# Designing a minibinder against a Ruminococcus HNH endonuclease

A phenylalanine on one of the target's helices sits among the nonpolar side chains of a 64-residue minibinder. The target is an HNH endonuclease from Ruminococcus, possibly just one domain of it. All structures and outcomes here are computed predictions, with no laboratory measurement of binding.

Target sequence: MPTRKHISKSTRLKVYEKYNGHCAYCGCELALKEMQVDHMQSVYWYDGANDIENYNPACRMCNFYKSTMPIEDFREQLGKILSRLEKVFIFRLAKKYDLIREIKEPVIFYFEKENLKKVVDFEPKKPIKSDVQEIKHGKWVSTGNTLGYTEYHCSECDNYLFLDSKDDELYNYCPYCGAKMDKEEIND

Starting binder: GEISEDELLAAVAEKYGEKEARWLRNIIENIDLDDEIDQEMLRDYVELDTPEPEVLEAFERFMR

This is the structural model for those sequences.
């Protein structure tokens, strides 16, 4: 089975600076030595890119809990934490005494909040993935269907997605290489 | 371990389904099982997310 390549110190620093020394997911501050490098697409099964675009800085807890799972699965799993904690009587007791209160809001990651700030900020930031040319594009190519999941790969970089056939929309941009994905032959 | 990773994951799949078993597999295969912090996080995960007694027993045998 393929393994992750060793990441150079210079690349680790670039990853660290991607979100100003914060975990991409929970937003906590990280010392460089504490940072884990998370691969947004698994290298293990699908030759996910071993480059800066596929890397996120993560704290140990987020890296552990997300593991190699897609971002939306990670978000869903985080959203279940409170219901799982209800099985623990001390958690219920803490709520009775107002030592904690549940916030039933969607999980929004730090990197998503940072992207929203850039949209609201009138000062131009660096271009966001592949907006230099509107014509740069690719296609999602269906390559298999197993047990309700459909495998798609990007025509430009060959990275893969596995999507639940009944729930998922194909991304408008490839999360690996940033190509704008044409809809004419793949899911509308 | 007294039982294999696959045996543990079979118990998880039986009680919680294949998606939960795949999640645990990904965690186990991407941590250092000899690292004390990773062990603590794994134990906390299993005890909270997959607490069925049969799974907890399988987990203890896997970790031995």
């Amino acid at each position: 089975m393929p393994t992750r390549k060793h990441i150079s110190k210079s690349t680790r620093l670039k990853v660290y600076e991607k979100y100003n020394g914060h975990c991409a997911y929970c937003g906590c501050e990280l010392a460089l030595k504490e940072m884990q490098v998370d691969h947004m697409q698994s290298v293990y099964w699908y030759d996910g890119a071993n480059d800066i675009e596929n890397y996120n800085p993560a704290c140990r807890m987020c890296n552990f809990y997300k593991s190699t799972m897609p971002i939306e699965d990670f978000r869903e799993q985080l959203g279940k934490i409170l219901s799982r904690l209800e099985k623990v009587f001390i958690f219920r007791l803490a709520k009775k005494y107002d030592l904690i209160r549940e916030i039933k809001e969607p999980v929004i990651f730090y990197f998503e909040k940072e992207n929203l700030k850039k949209v609201v900020d009138f000062e131009p930031k660096k271009p966001i993935k592949s907006d230099v040319q509107e014509i740069k594009h690719g296609k999602w190519v269906s390559t298999g269907n197993t047990l309700g999941y459909t495998e798609y790969h990007c025509s430009e970089c060959d990275n893969y997605l596995f999507l639940d056939s009944k729930d998922d929309e194909l991304y408008n941009y490839c999360p690996y290489c940033g190509a704008k994905m044409d809809k004419e032959e793949i899911n509308d | 371990g007294e039982i294999s990773e696959d045996e543990l994951l079979a118990a998880v799949a039986e009680k919680y389904g294949e998606k939960e078993a795949r999640w645990l597999r990904n965690i186990i295969e991407n941590i250092d099982l000899d690292d004390e912090i990773d062990q603590e996080m794994l134990r906390d995960y299993v005890e909270l997310d997959t607490p069925e007694p049969e799974v907890l027993e399988a987990f203890e045998r896997f970790m031995r």

That phenylalanine, F64, meets binder residues I27, I31, M41, L42 and Y45. Nearby, the target's R60, D73, E76 and R84 form salt bridges with the binder. Each variant below carries substitutions in the reference, the best binder so far.

## R64→S

Problem: What happens when the binder's last residue becomes serine?

Solution: The variant scores level with the reference, which stays. Neither side chain makes lasting contact with the target.

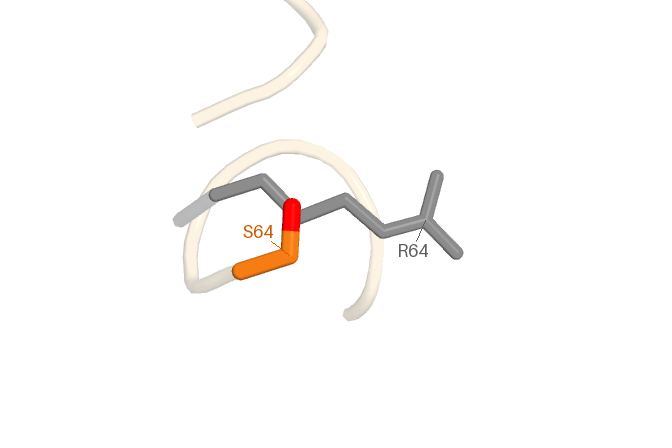
R64→S has no target residue nearby; close-ups show old side chains in gray, new ones in orange and target residues in blue. These views use one predicted model apiece and draw its polar contacts as dashes; only those that persist from model to model count as bonds in the text.

## D35→H and I37→R

Problem: How do histidine in a loop and arginine in helix 3 fare together?

Solution: They score below the reference, and the binder's placement becomes uncertain. D35 formed a salt bridge with target R60, while I37 lay against it. Removing an acid and adding a positive charge beside an arginine could both hurt.

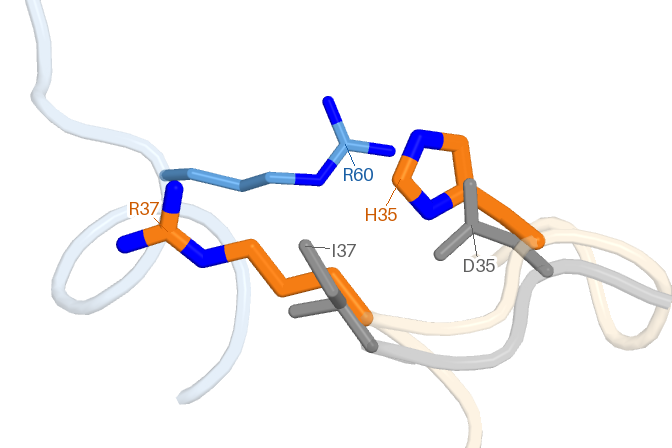
D35→H and I37→R with target R60.

## E29→W and L42→I

Problem: What comes of tryptophan in helix 2 plus isoleucine in helix 3?

Solution: This variant scores below the reference, without a reliable docking. E29 had no stable partner, whereas L42 touched target F64. Isoleucine branches closer to the backbone and may fit differently, but either substitution could be responsible.

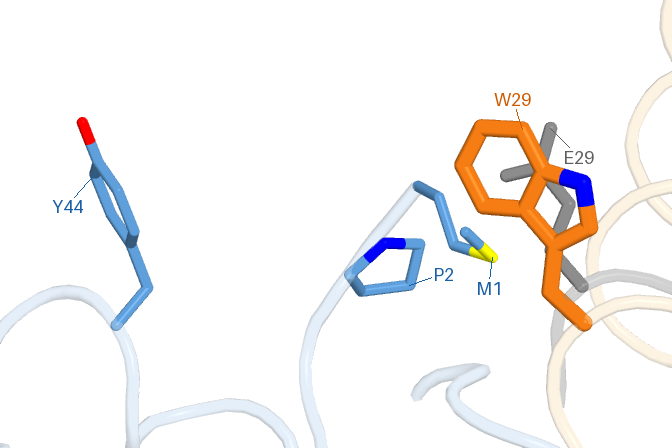
E29→W with target M1, P2 and Y44.

## I31→V and D38→W

Problem: What if a loop residue shrinks while a helix 3 residue grows?

Solution: The pair scores far below the reference and leaves the binding geometry in doubt. Valine shortens a side chain that reached target F64, and tryptophan replaces a salt bridge to target R60 with uncharged bulk. Their effects cannot be separated.

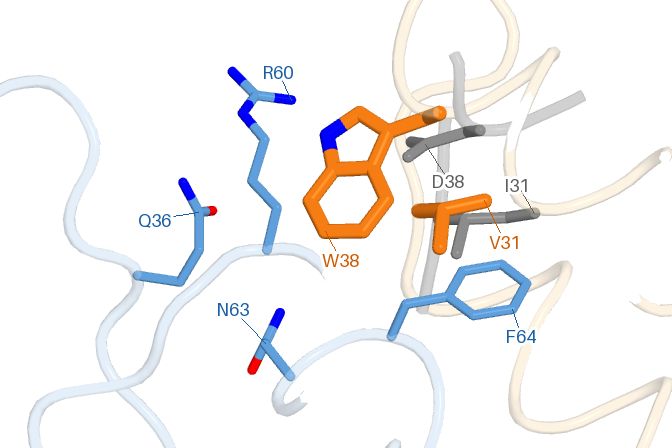
I31→V and D38→W with target Q36, R60, N63 and F64.

## L42→R

Problem: How does arginine do at this helix 3 position?

Solution: It scores far below leucine, and no dependable complex emerges. L42 rested against target F64, and burying a charge in that nonpolar cluster is probably costly.

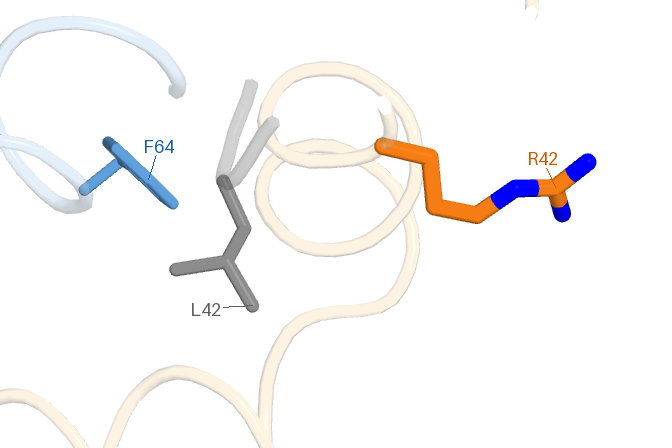
L42→R, laid onto the earlier design's pose, with target F64.

## E20→D

Problem: Does the length of this helix 2 acid matter?

Solution: Aspartate scores below the reference. E20 made a salt bridge with target R84, which D20 only grazes. The charge is the same, so the shorter reach is the likely cause.

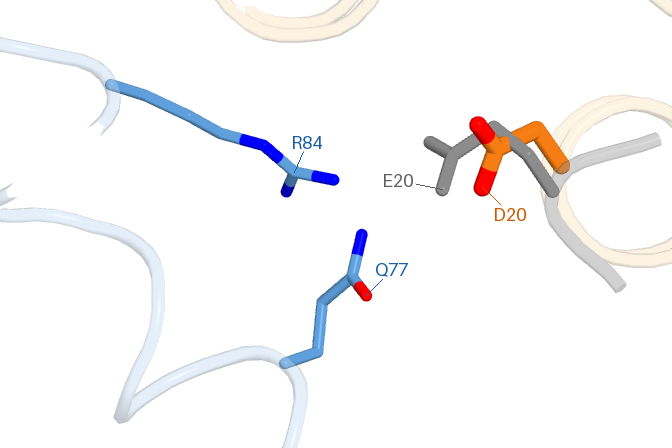
E20→D with target Q77 and R84.

## K19→E and E20→D

Problem: What if the same shortening accompanies a charge reversal next door?

Solution: The variant scores below the reference, and its position on the target is unclear. K19 paired with target D73 and E76, which should repel glutamate. However, E20→D is already unfavorable alone, so the reversal's share is unknown.

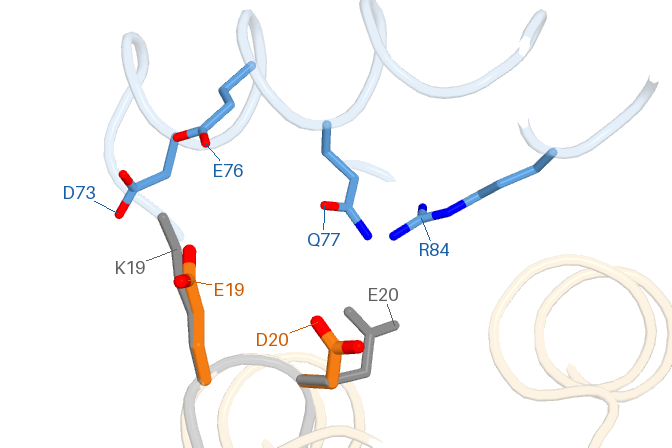
K19→E and E20→D, laid onto the earlier design's pose, with target D73, E76, Q77 and R84.

## E29→M

Problem: What does methionine do here in helix 2?

Solution: It scores below the reference. Where glutamate had no regular contact, M29 brushes target M1. Binder N26 gains a hydrogen bond to target W45, but binder W23 loses target F74, and binder D49 loses its hydrogen bond to target Q77. These distant shifts offer no clear explanation.

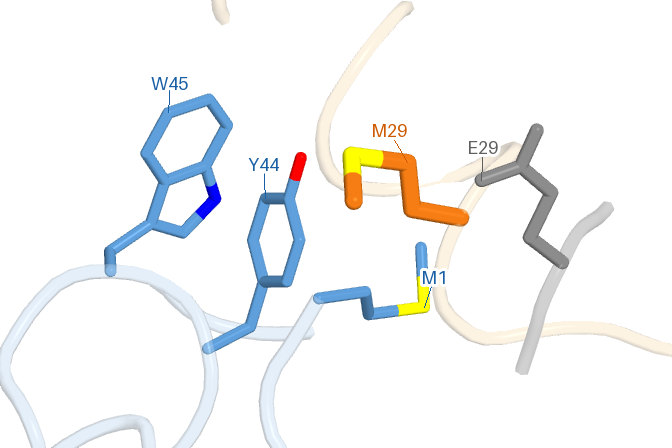
E29→M with target M1, Y44 and W45.

## L48→S

Problem: How does a small polar residue fare late in helix 3?

Solution: Serine scores below the reference. L48 nestled against target R84 and L85, and S48 holds neither. Neighboring D49 also loses its hydrogen bonds to target Y65 and Q77, suggesting that nonpolar bulk steadies this end of the helix.

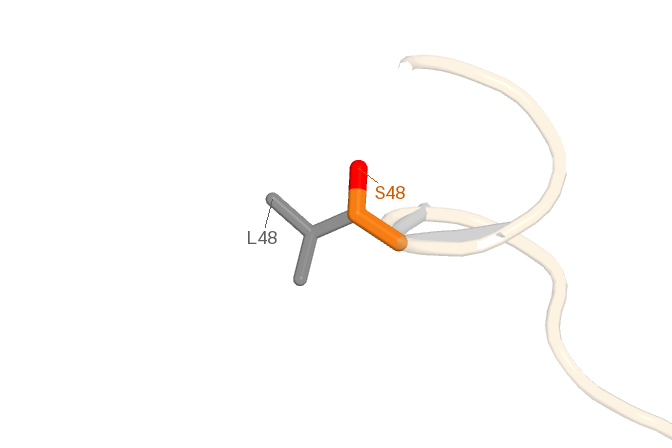
L48→S, with the old binder laid onto the new pose and no target residue close enough to draw.

## L9→I and A11→V

Problem: What follows from two branched replacements in helix 1?

Solution: The variant scores above the reference and takes its place, so both substitutions carry forward. Neither position engages the target before or after. The contacts do not explain the gain, and neither substitution can be credited alone.

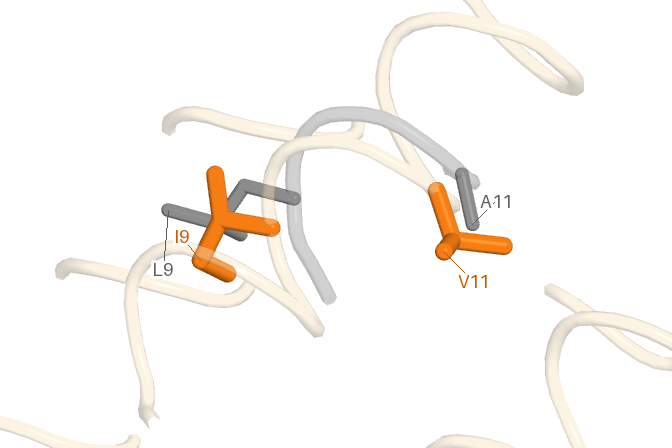
L9→I and A11→V, with no target residue close enough to draw.

## K19→A and D38→L

Problem: What happens when helices 2 and 3 each give up a charge?

Solution: The result scores far below the reference, with no trustworthy placement. Alanine cannot replace K19's salt bridges to target D73 and E76, nor leucine D38's to target R60. Either loss may matter.

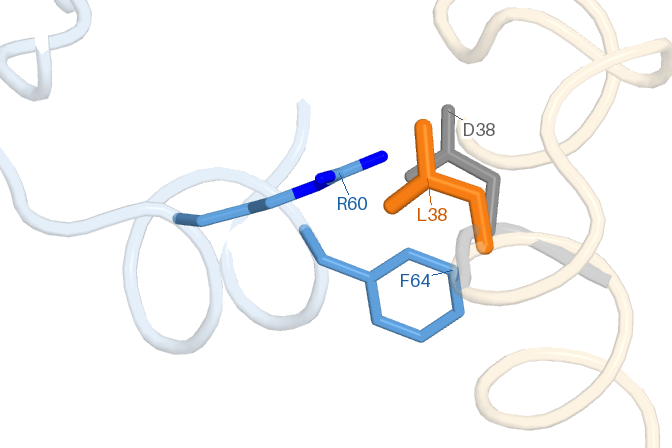
D38→L, laid onto the earlier design's pose, with target R60 and F64.

## D38→A and L48→I

Problem: How do alanine and isoleucine fare together in helix 3?

Solution: Together they score below the reference. A38 only skims target R60 and F64, forfeiting the salt bridge to R60. I48 keeps leucine's contact with target L85 but not with R84.

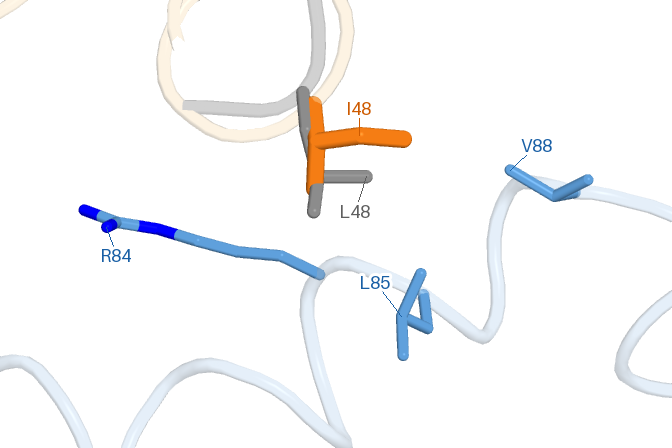
L48→I with target R84, L85 and V88.

## L48→I

Problem: What does that isoleucine do by itself?

Solution: It scores above the reference and is carried forward. Like leucine, I48 lies against target R84 and L85, and binder D49 now also leans on target Y65. The branched shape may seat the helix better. This result points to D38→A as the liability in the previous pair.

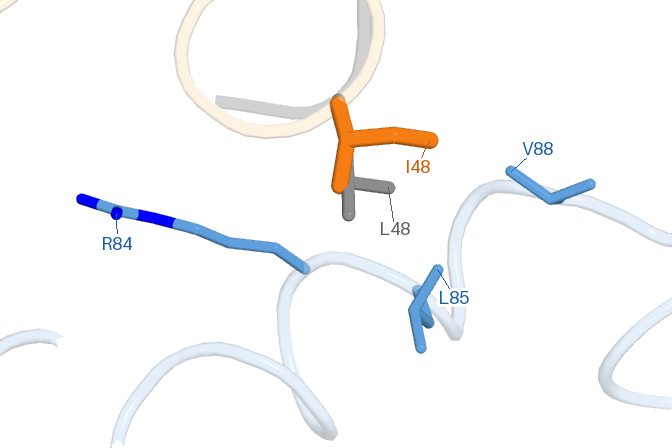
L48→I alone with target R84, L85 and V88.

## I37→F

Problem: How does an aromatic ring do early in helix 3?

Solution: Phenylalanine scores below the reference. It touches target R60 as isoleucine did, but binder M41 loses its own contact with R60. The larger ring may crowd that arginine.

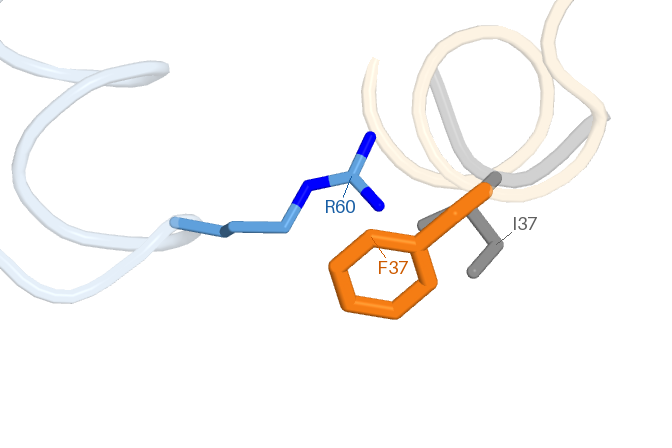
I37→F with target R60.

## N26→G

Problem: What if this helix 2 residue loses its side chain?

Solution: Glycine scores above the reference, making this variant the new reference. N26 hydrogen-bonded to target T68 and, through a backbone bond, to S67; G26 hardly meets either. Instead, binder W23 gains a backbone hydrogen bond to S67, and binder I27 settles against it. Perhaps glycine lets the helix approach this loop more closely. The gain comes despite losing the salt bridges from binder K19 and E20 to target E76 and R84, respectively, and W23's hydrogen bond to the backbone of target Y65.

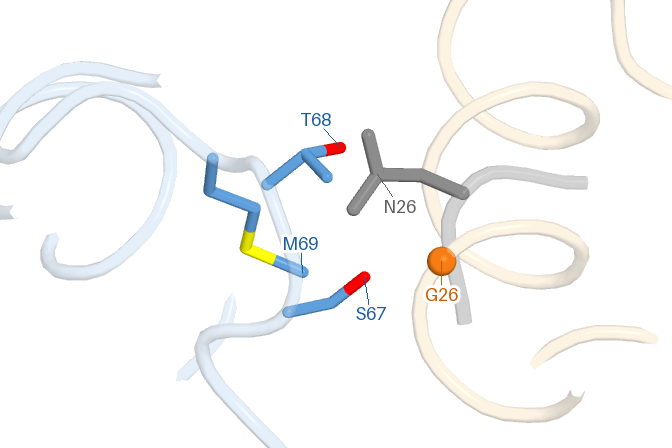
N26→G with target S67, T68 and M69.

## D49→H

Problem: How does histidine compare with aspartate late in helix 3?

Solution: It scores about even with the reference, so D49 stays. H49 keeps the hydrogen bond to target Y65 and the packing against Y65 and R84, while a hydrogen bond replaces the salt bridge to R84. Elsewhere, the binder gains contacts with Y65 and loses some with target D73 and S67. A negative charge appears optional here.

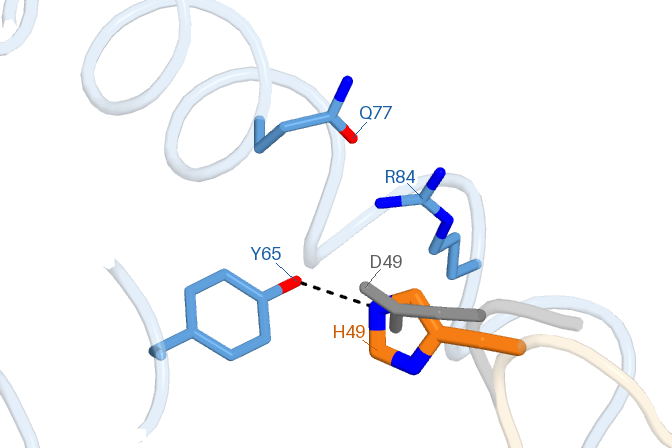
D49→H with target Y65, Q77 and R84.

## What this target wants from a binder

The best design combines L9→I, A11→V, N26→G and L48→I. It scores far above the start, and its interface is predicted with confidence.

Final binder: GEISEDELIAVVAEKYGEKEARWLRGIIENIDLDDEIDQEMLRDYVEIDTPEPEVLEAFERFMR

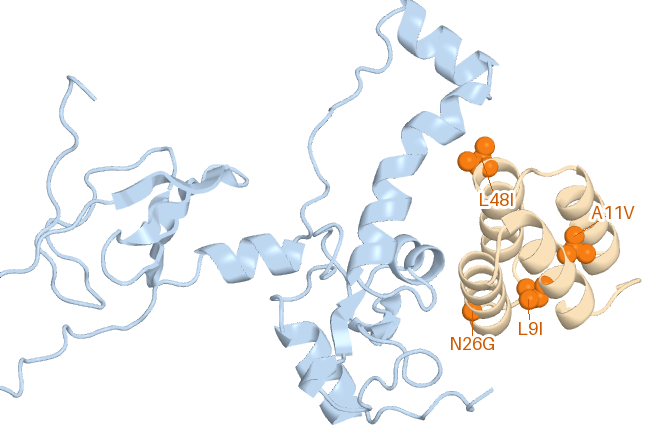
The final complex, with the target pale blue, the binder pale orange and side chains that differ from the start as orange spheres.

The predictions favor a nonpolar cluster around target F64, supplied by binder I27, I31, M41, L42 and Y45. Beside it, target R60 is best served by the acids D35 and D38, with the moderately sized I37 alongside. Every variant that replaces D38 scores lower, though each carries a second substitution.

Along helix 2, the models favor glycine at 26 beside the target's S67 loop and retain K19 opposite target D73. Binder W23, never varied, covers target M69, D73 and Q77. Late in helix 3, they prefer isoleucine at 48 against target R84 and L85, followed by a hydrogen-bonding side chain, aspartate or histidine, facing target Y65.

The predictions argue against arginine at binder position 42, phenylalanine at 37, serine at 48, methionine at 29 and a shortened acid at 20. They also reward looking beyond individual contacts, since one improvement gives up salt bridges and another comes from a helix away from the interface.